The target is a CHAP domain-containing protein from Staphylococcus epidermidis.

Target sequence: GVSLSNARSASGNLYTSGQCTYYVFDRVGGTIGSTWGNANNWANAAARSGYTVNNSPAKGAILQTSQGAYGHVAYVEGVNSNGSIRVSEMNYGHGAGVVTSRTISASQAASYNYIH

Starting minibinder sequence: SKAHRDAEKAVKEVAKAEGDEKEYSRLFNGMLNGEPGADKKLLRLLAKAKDKRLRKRALRAIKRLYKANGAKEEKEISRMVDKLLQ

Folding the sequences together gives this model.
């Protein structure tokens, strides 16, 4: 199957600059589809393209949620020993183009999709 | 998109009239970015706005934004907006 570690890297980033999708596409090195649309569609698009999508976080995976008007995606920077996760993301409460990090509790983390 | 710009403008107009631009902006961005509960909190805050014309415009614009994006929560948000417009 296809994974973030074995997928072909795209030559450019067609996602809207300043948005979470733009950041994550860049952060994974362009190893995902260029036309997956808004973040709320990424889990479905990834599954259709042969990626593994589940509720289990892992370092290097894409966190995806379909909550809100557009959904949201973030990059999993690490998983702590207590099951909480550290993510990096763009445009999450601090404005377009602004990259920030946060820790998500283990219980909250289990409620999201992860693309591997 | 036009639906996004319309929603942003309508919410900003309510925020200015209420003198609470920081809180409205925070919730609007949370709504866009899928922060848990931000969309419902924004709708409830809008429903308390004093200017009836402005609050109705903002509520309708948010409903249109969710529809235009095919948002997963569209039906839930539409039901809440419709109740608040009664």

All structures and effects on binding described here are computed predictions, not laboratory measurements.

Problem: Binder Pro36 grazes target Gln67, Tyr92, Gln108 and Tyr112, while Leu65 in helix 4 rests on target Ala69. What do isoleucine in place of Pro36 and phenylalanine in place of Leu65 do to the strength of the complex?

Solution: They greatly weaken it in the prediction, leaving no reliable pose. Phenylalanine may be too bulky here. The parent sequence, meaning the best design so far, changes only when a candidate beats it, so both mutations are dropped.

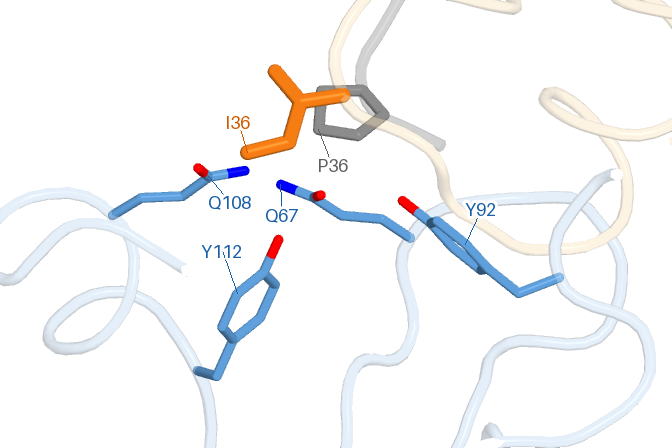
Isoleucine (orange) in place of Pro36 (gray), with target Gln67, Tyr92, Gln108 and Tyr112 (blue). Only one of the repeated predictions is pictured each time, with dashes for its possible hydrogen bonds; some don't hold up in repeat predictions, and the text doesn't count them.

Problem: In the binder's loops, Glu35 lies against target Tyr92 and Gly70 brushes target Asn40. Would leucine in place of Glu35 and asparagine in place of Gly70 be worth keeping?

Solution: Yes, predicted binding improves, and both join the parent sequence. Leu35 covers target Tyr92 and Gly93, while Asn70 meets target Asn40 and hydrogen-bonds to the target backbone at Ser66 and Gly68. Nonpolar packing and the new amide's bonds plausibly outweigh contacts lost by binder Ala71 and Lys72.

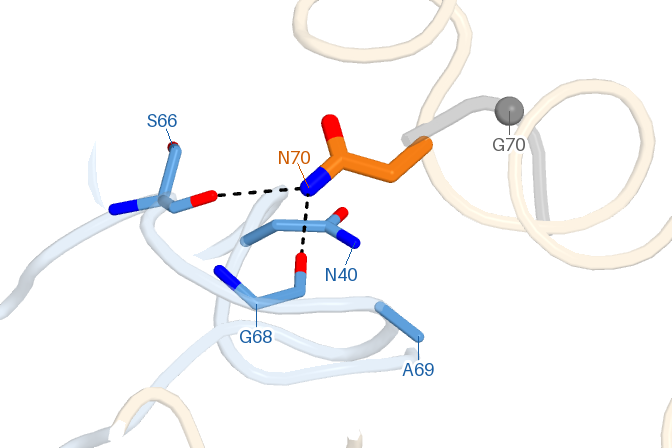
Asparagine in place of Gly70, with target Asn40, Ser66 and Gly68.

Problem: Binder Lys9 has no steady target contact, while Asn33 in helix 2 hydrogen-bonds to target Asn91. Do glutamate in place of Lys9 and valine in place of Asn33 hurt binding?

Solution: Yes, predicted binding suffers badly, and the binder's placement becomes uncertain. The contacts alone do not explain why.

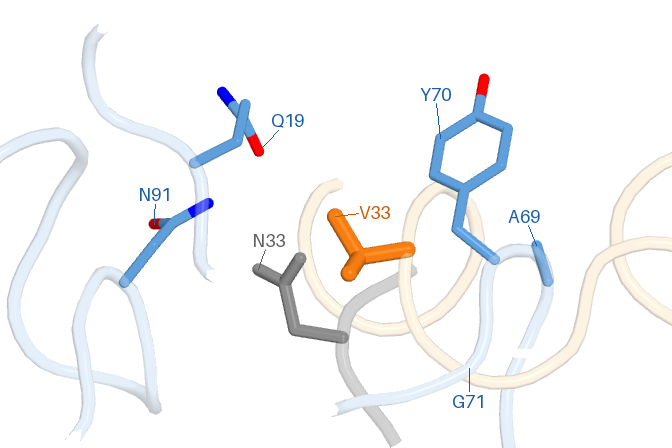
Valine in place of Asn33, overlaid on the parent pose, with target Asn91.

Problem: Binder Leu65 sits against target Ala69, and Lys72 in helix 5 skims target Asn44 and Ser66. How do proline in place of Leu65 and methionine in place of Lys72 affect the complex?

Solution: The modelled complex is much weaker. Pro65 hardly reaches target Ala69 and Tyr70, Met72 finds no steady partner, and binder Met31 and Tyr66 lose hydrogen bonds to target Ala69. Proline, lacking a backbone hydrogen-bond donor, probably distorts helix 4.

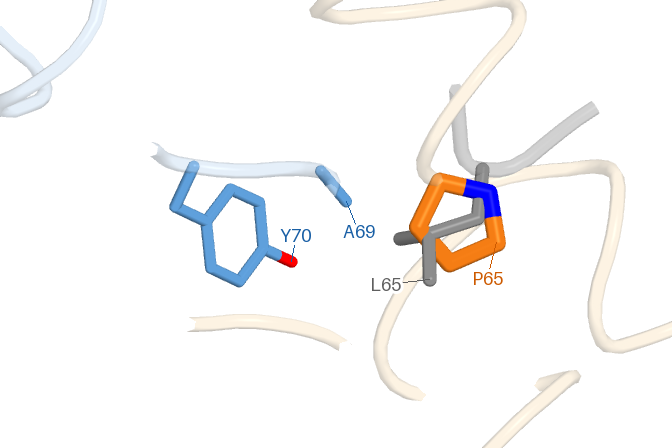
Proline in place of Leu65, with target Ala69 and Tyr70.

Problem: Binder Leu35 covers target Tyr92 and Gly93. Asn69 in helix 4 touches target Tyr70 and bonds through its backbone to target Asn40. Are tyrosine in place of Leu35 and phenylalanine in place of Asn69 worth adopting?

Solution: No, computed binding declines steeply. Tyr35 keeps the same partners and Phe69 meets target Asn38 and Tyr70, but binder residues 66, 69 and 70 lose hydrogen bonds. The larger rings may push that segment out of position.

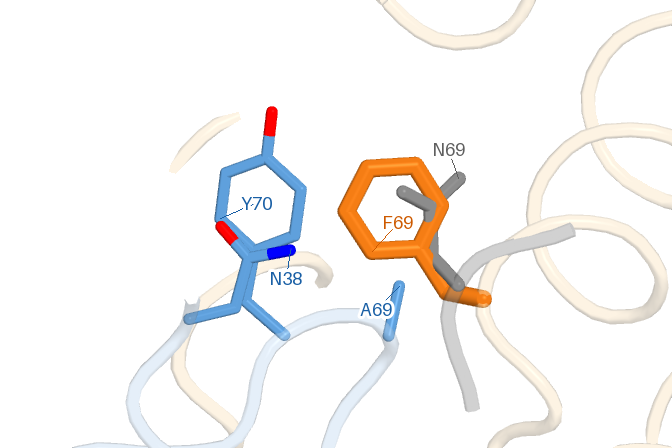
Phenylalanine in place of Asn69, with target Asn38 and Tyr70.

Problem: His4 in binder helix 1 both leans on and hydrogen-bonds to target Tyr70, while Pro36 grazes target Tyr92. Do leucine in place of His4 and aspartate in place of Pro36 harm binding?

Solution: Yes, predicted binding falls. Leu4 still touches target Tyr70, and Asp36 brushes target Gln67 and Tyr92. Leucine's side chain cannot hydrogen-bond, which may contribute, as may the loss of binder Asn70's bonds.

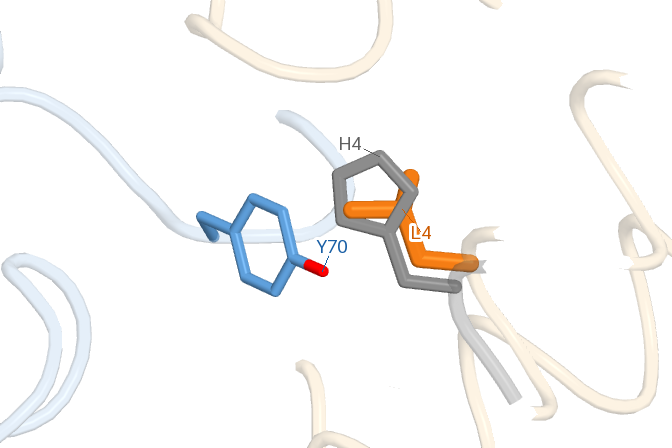
Leucine in place of His4, with target Tyr70.

Problem: Leu32 in binder helix 2 holds target Tyr70 through packing and a backbone hydrogen bond. Tyr66 in helix 4 covers target Gly68 and Ala69, bonding to the latter's backbone. What do lysine in place of Leu32 and leucine in place of Tyr66 do to the complex?

Solution: They sharply weaken predicted binding, and no dependable pose emerges. Adding charge and removing a ring probably spoils the fit around this target loop.

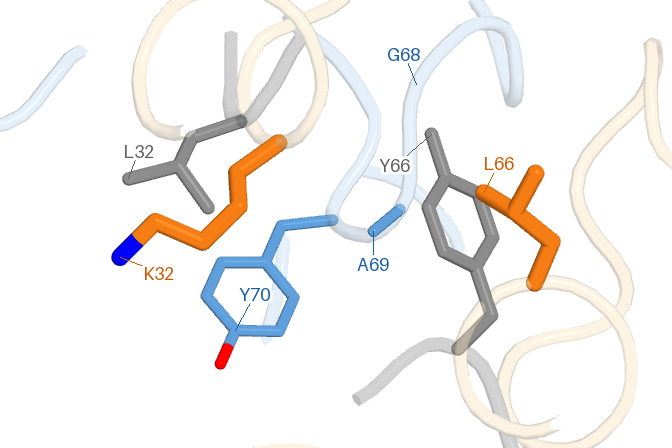
Lysine in place of Leu32 and leucine in place of Tyr66, with target Gly68, Ala69 and Tyr70.

Problem: With the same binder residues gripping target Gly68 through Tyr70, would methionine in place of Leu32 and histidine in place of Tyr66 be worth keeping?

Solution: No, expected binding is far poorer. Met32 adds contact with target Ala69, but His66 retains only the packing on that alanine, and binder Asn70 loses its hydrogen bonds. The smaller ring may support this region less well.

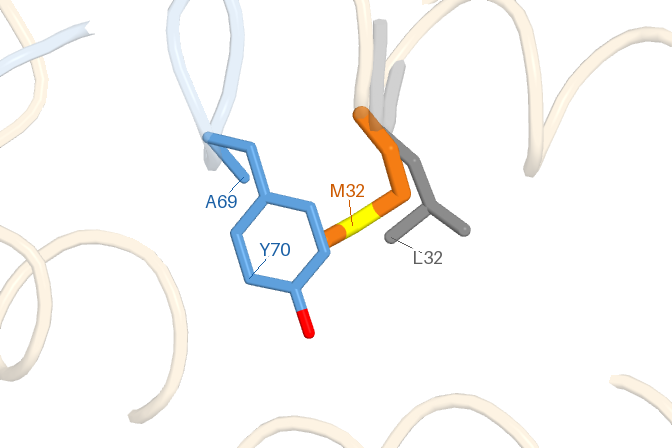
Methionine in place of Leu32, with target Ala69 and Tyr70.

Problem: Binder His4 bonds to target Tyr70, and Leu65 touches target Ala69. Do leucine in place of His4 and lysine in place of Leu65 hurt binding?

Solution: Yes, severely in the prediction, which cannot place this candidate reliably. A charge beside the target's alanine methyl group may compound the missing histidine bond.

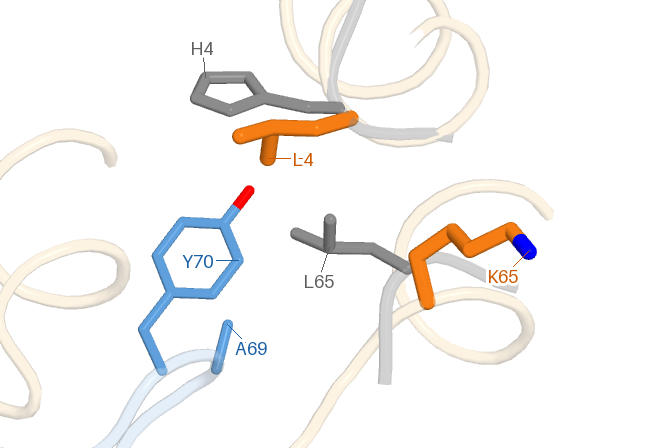
Leucine in place of His4 and lysine in place of Leu65, overlaid on the parent pose, with target Ala69 and Tyr70.

Problem: In binder helix 2, Asn29 makes no lasting target contact and Asn33 bonds to target Asn91. What do threonine in place of Asn29 and valine in place of Asn33 do to the complex?

Solution: They strengthen the modelled complex and enter the parent sequence. Thr29 has no steady partner, while Val33 rests on target Tyr92, whose ring plausibly suits a nonpolar neighbor. The earlier valine candidate may therefore have suffered from Glu9, though no mutation is tested alone.

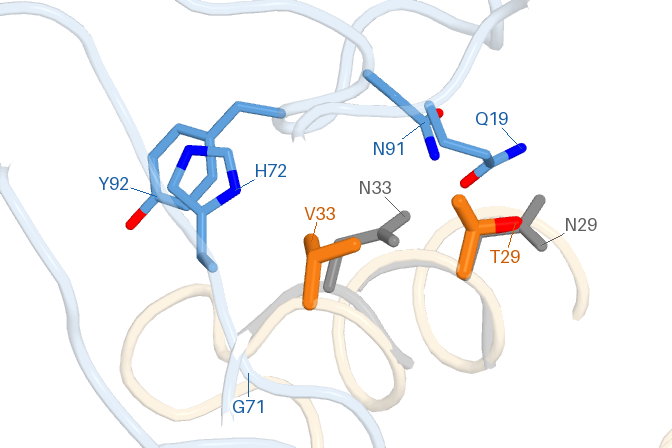
Valine in place of Asn33 and threonine in place of Asn29, with target Asn91 and Tyr92.

Problem: Glu73 in binder helix 5 touches target Gln67 and bonds to target Gly68's backbone, while binder Leu45 and Glu74 lack steady target contacts. Are lysine in place of Leu45, methionine in place of Glu73 and alanine in place of Glu74 worth adopting?

Solution: Yes, computed binding improves, and the parent sequence takes all three. Met73 lies along target Gln67 and Gly68. A flexible, uncharged chain may be easier to bury there than glutamate, although the other mutations could contribute.

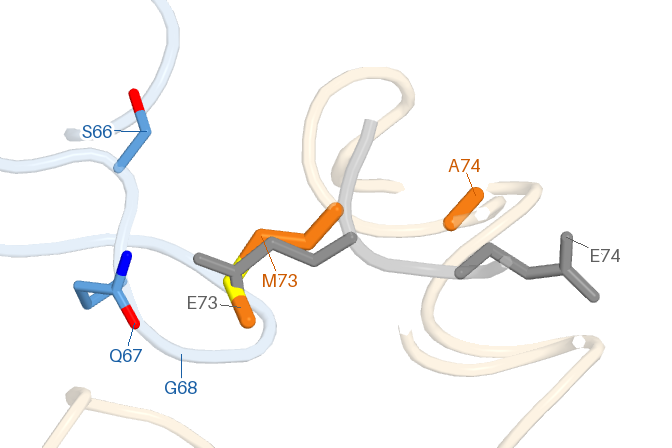
Methionine in place of Glu73 and alanine in place of Glu74, with target Gln67 and Gly68.

Problem: Binder His4 bonds to target Tyr70, Met31 pairs backbones with target Ala69, and Met73 covers target Gln67 and Gly68. Do tryptophan in place of His4, tyrosine in place of Met31 and tryptophan in place of Met73 impair binding?

Solution: Yes, predicted binding drops greatly, with no convincing pose. Three larger aromatic side chains may crowd the interface.

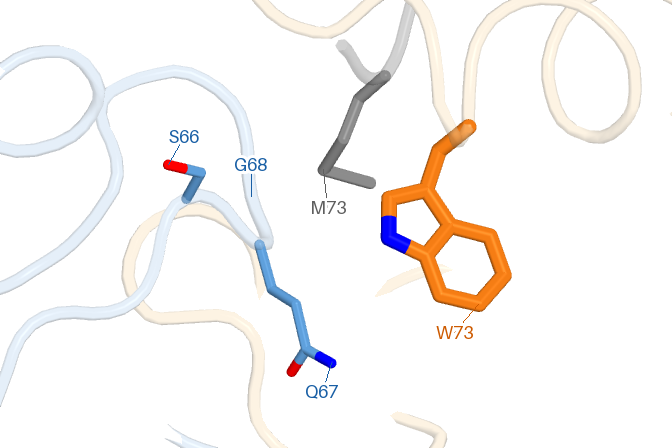
Tryptophan in place of Met73, with target Gln67 and Gly68.

Problem: Binder Leu35 contacts target Tyr92 and Gly93, and Tyr66 contacts target Gly68 and Ala69. How do lysine in place of Leu35 and arginine in place of Tyr66 affect the complex?

Solution: It is predicted to be much weaker. Lys35 keeps only target Tyr92, while Arg66 preserves the packing but bonds to target Gly68 instead of Ala69. Binder Leu32 loses its backbone bonds to the target, suggesting a shifted fit.

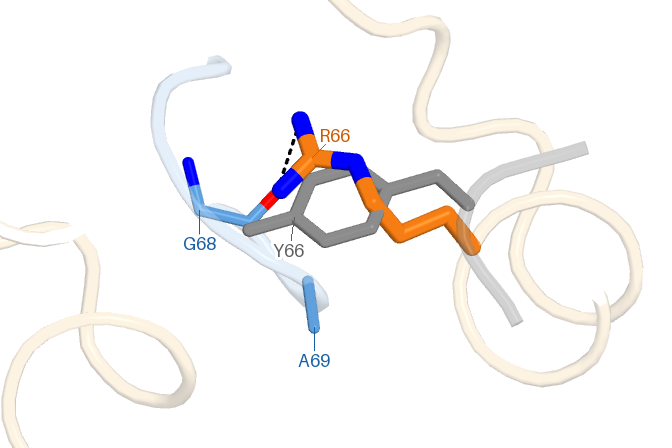
Arginine in place of Tyr66, with target Gly68 and Ala69.

Problem: Binder Ser1 grazes target Tyr70, and Tyr66 lies over target Gly68 and Ala69. Would arginine in place of Ser1 and aspartate in place of Tyr66 be worth keeping?

Solution: No, expected binding declines sharply and the pose is unresolved. Short, charged aspartate is probably a poor substitute for a broad ring.

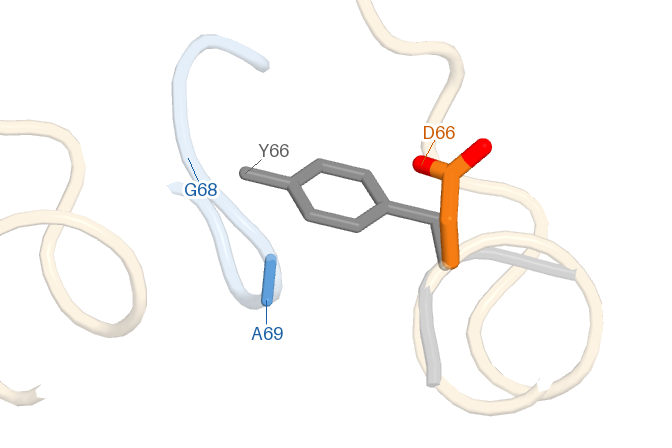
Aspartate in place of Tyr66, overlaid on the parent pose, with target Gly68 and Ala69.

Problem: Binder Asn69 engages target Asn40 and Tyr70, and Met73 meets target Gln67 and Gly68. Do arginine in place of Asn69 and leucine in place of Met73 hurt binding?

Solution: Yes, modelled binding is far weaker. Arg69 keeps both partners and Leu73 loses only target Gly68, so the contacts hardly explain the size of the decline.

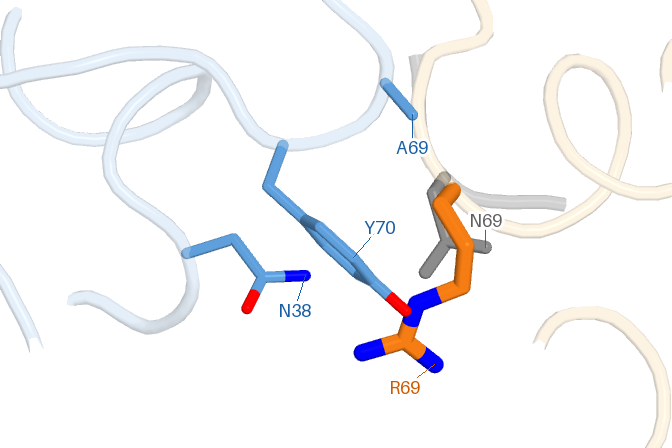
Arginine in place of Asn69, with target Asn38 and Tyr70.

Problem: Binder Leu32 pairs backbones with target Ala69 and Tyr70, while Tyr66 covers target Gly68 and Ala69. What do proline in place of Leu32 and lysine in place of Tyr66 do to the complex?

Solution: They greatly reduce its computed strength, leaving no trustworthy pose. Proline likely disturbs the backbone pairing, and lysine lacks tyrosine's flat face.

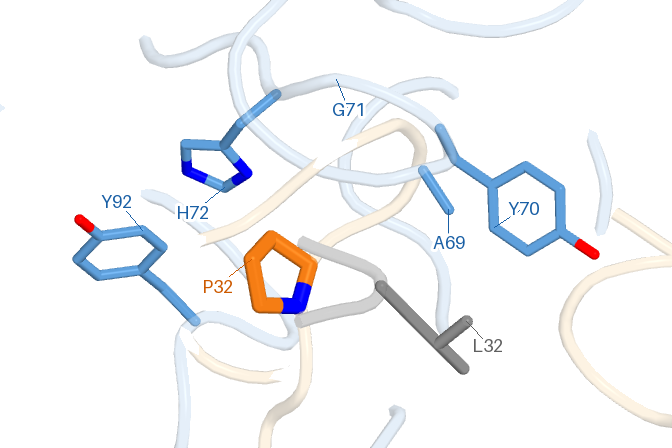
Proline in place of Leu32, overlaid on the parent pose, with target Ala69 and Tyr70.

Problem: Binder Ser1 brushes target Tyr70, Gly34 skims target Gln67, Gly68 and Tyr92, and Tyr66 covers target Gly68 and Ala69. Are glycine in place of Ser1, asparagine in place of Gly34 and aspartate in place of Tyr66 worth adopting?

Solution: No, predicted binding falls steeply, and this candidate has no clear placement. Losing the tyrosine is again a plausible cause.

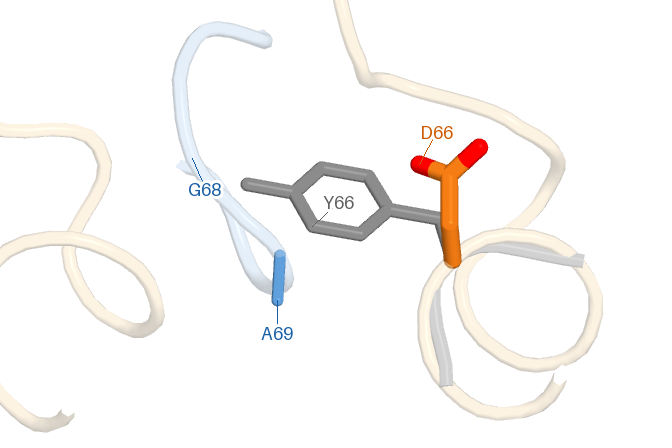
Aspartate in place of Tyr66, overlaid on the parent pose, with target Gly68 and Ala69.

Problem: Binder Leu35 rests on target Tyr92 and Gly93, Tyr66 bonds to target Ala69, and Asn69 meets target Asn40 and Tyr70. Do glycine in place of Leu35, phenylalanine in place of Tyr66 and tyrosine in place of Asn69 harm binding?

Solution: Yes, computed binding suffers heavily. Tyr69 keeps its partners, but Gly35 scarcely reaches target Tyr92 and Phe66 packs without a hydrogen bond. The missing leucine side chain and hydroxyl may both matter.

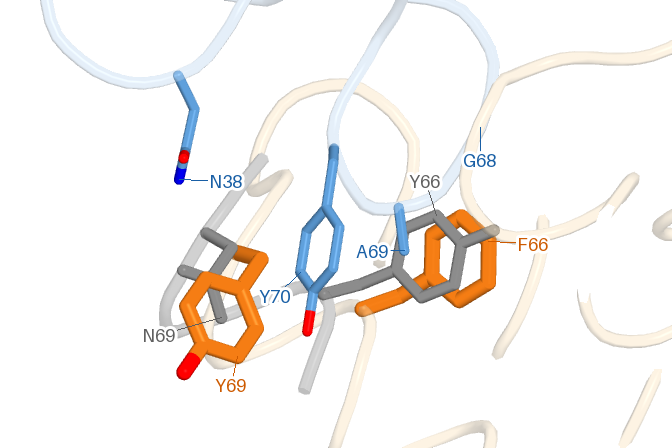
Tyrosine in place of Asn69 and phenylalanine in place of Tyr66, with target Gly68, Ala69 and Tyr70.

Problem: In the binder's loops, Gly34 skims target Gln67, Gly68 and Tyr92, while Asn70 touches target Asn40 and bonds to target Ser66 and Gly68. What do valine in place of Gly34 and methionine in place of Asn70 do to the complex?

Solution: They weaken it greatly in the prediction, and no reliable pose remains. Valine may crowd the loop, and methionine cannot reproduce the amide's bonds.

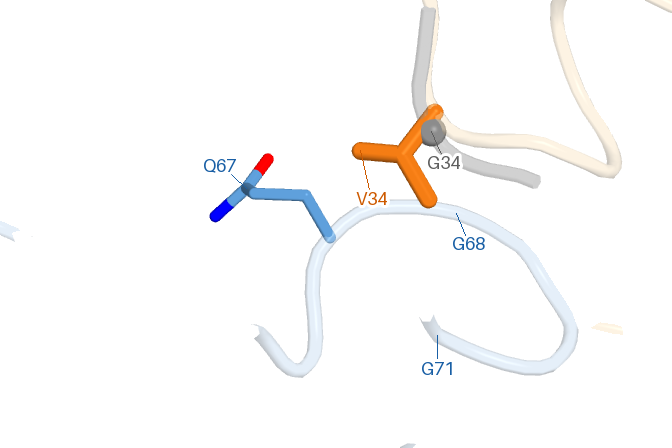
Valine in place of Gly34, overlaid on the parent pose, with target Gln67, Gly68 and Gly71.

The best design carries Thr29, Val33, Leu35, Lys45, Asn70, Met73 and Ala74. It has a confidently modelled interface and is predicted to bind far better than the starting design.

Final sequence: SKAHRDAEKAVKEVAKAEGDEKEYSRLFTGMLVGLPGADKKLLRKLAKAKDKRLRKRALRAIKRLYKANNAKMAKEISRMVDKLLQ

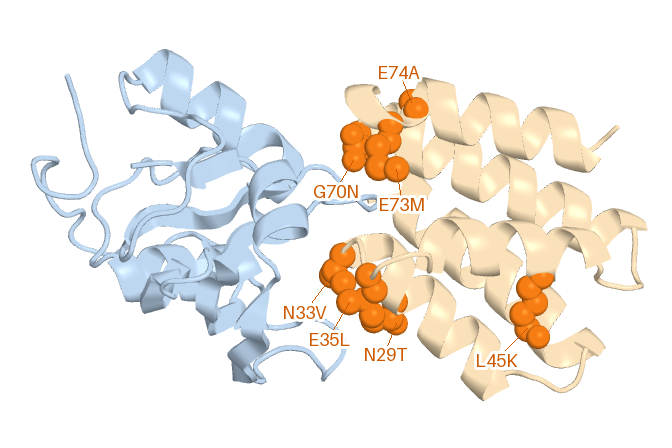
The final complex, with the target pale blue, the binder pale orange and changed side chains as orange spheres.

The predictions favor a binder that grips the target loop from Ser66 to Tyr70, largely by its backbone. Binder Met31 and Leu32 offer backbone hydrogen bonds, Tyr66 a ring and hydroxyl, and Asn70 a small amide, while His4 and Asn69 hold target Tyr70. Nonpolar side chains are favored around this grip: Val33 and Leu35 on target Tyr92, Leu65 on target Ala69, and Met73 along target Gln67 and Gly68.

The predictions disfavor candidates that replace binder His4 or Tyr66, put proline or lysine at binder position 32 or 65, or enlarge binder Gly34 or Asn69. Because the mutations always come in groups, each of these preferences remains an inference.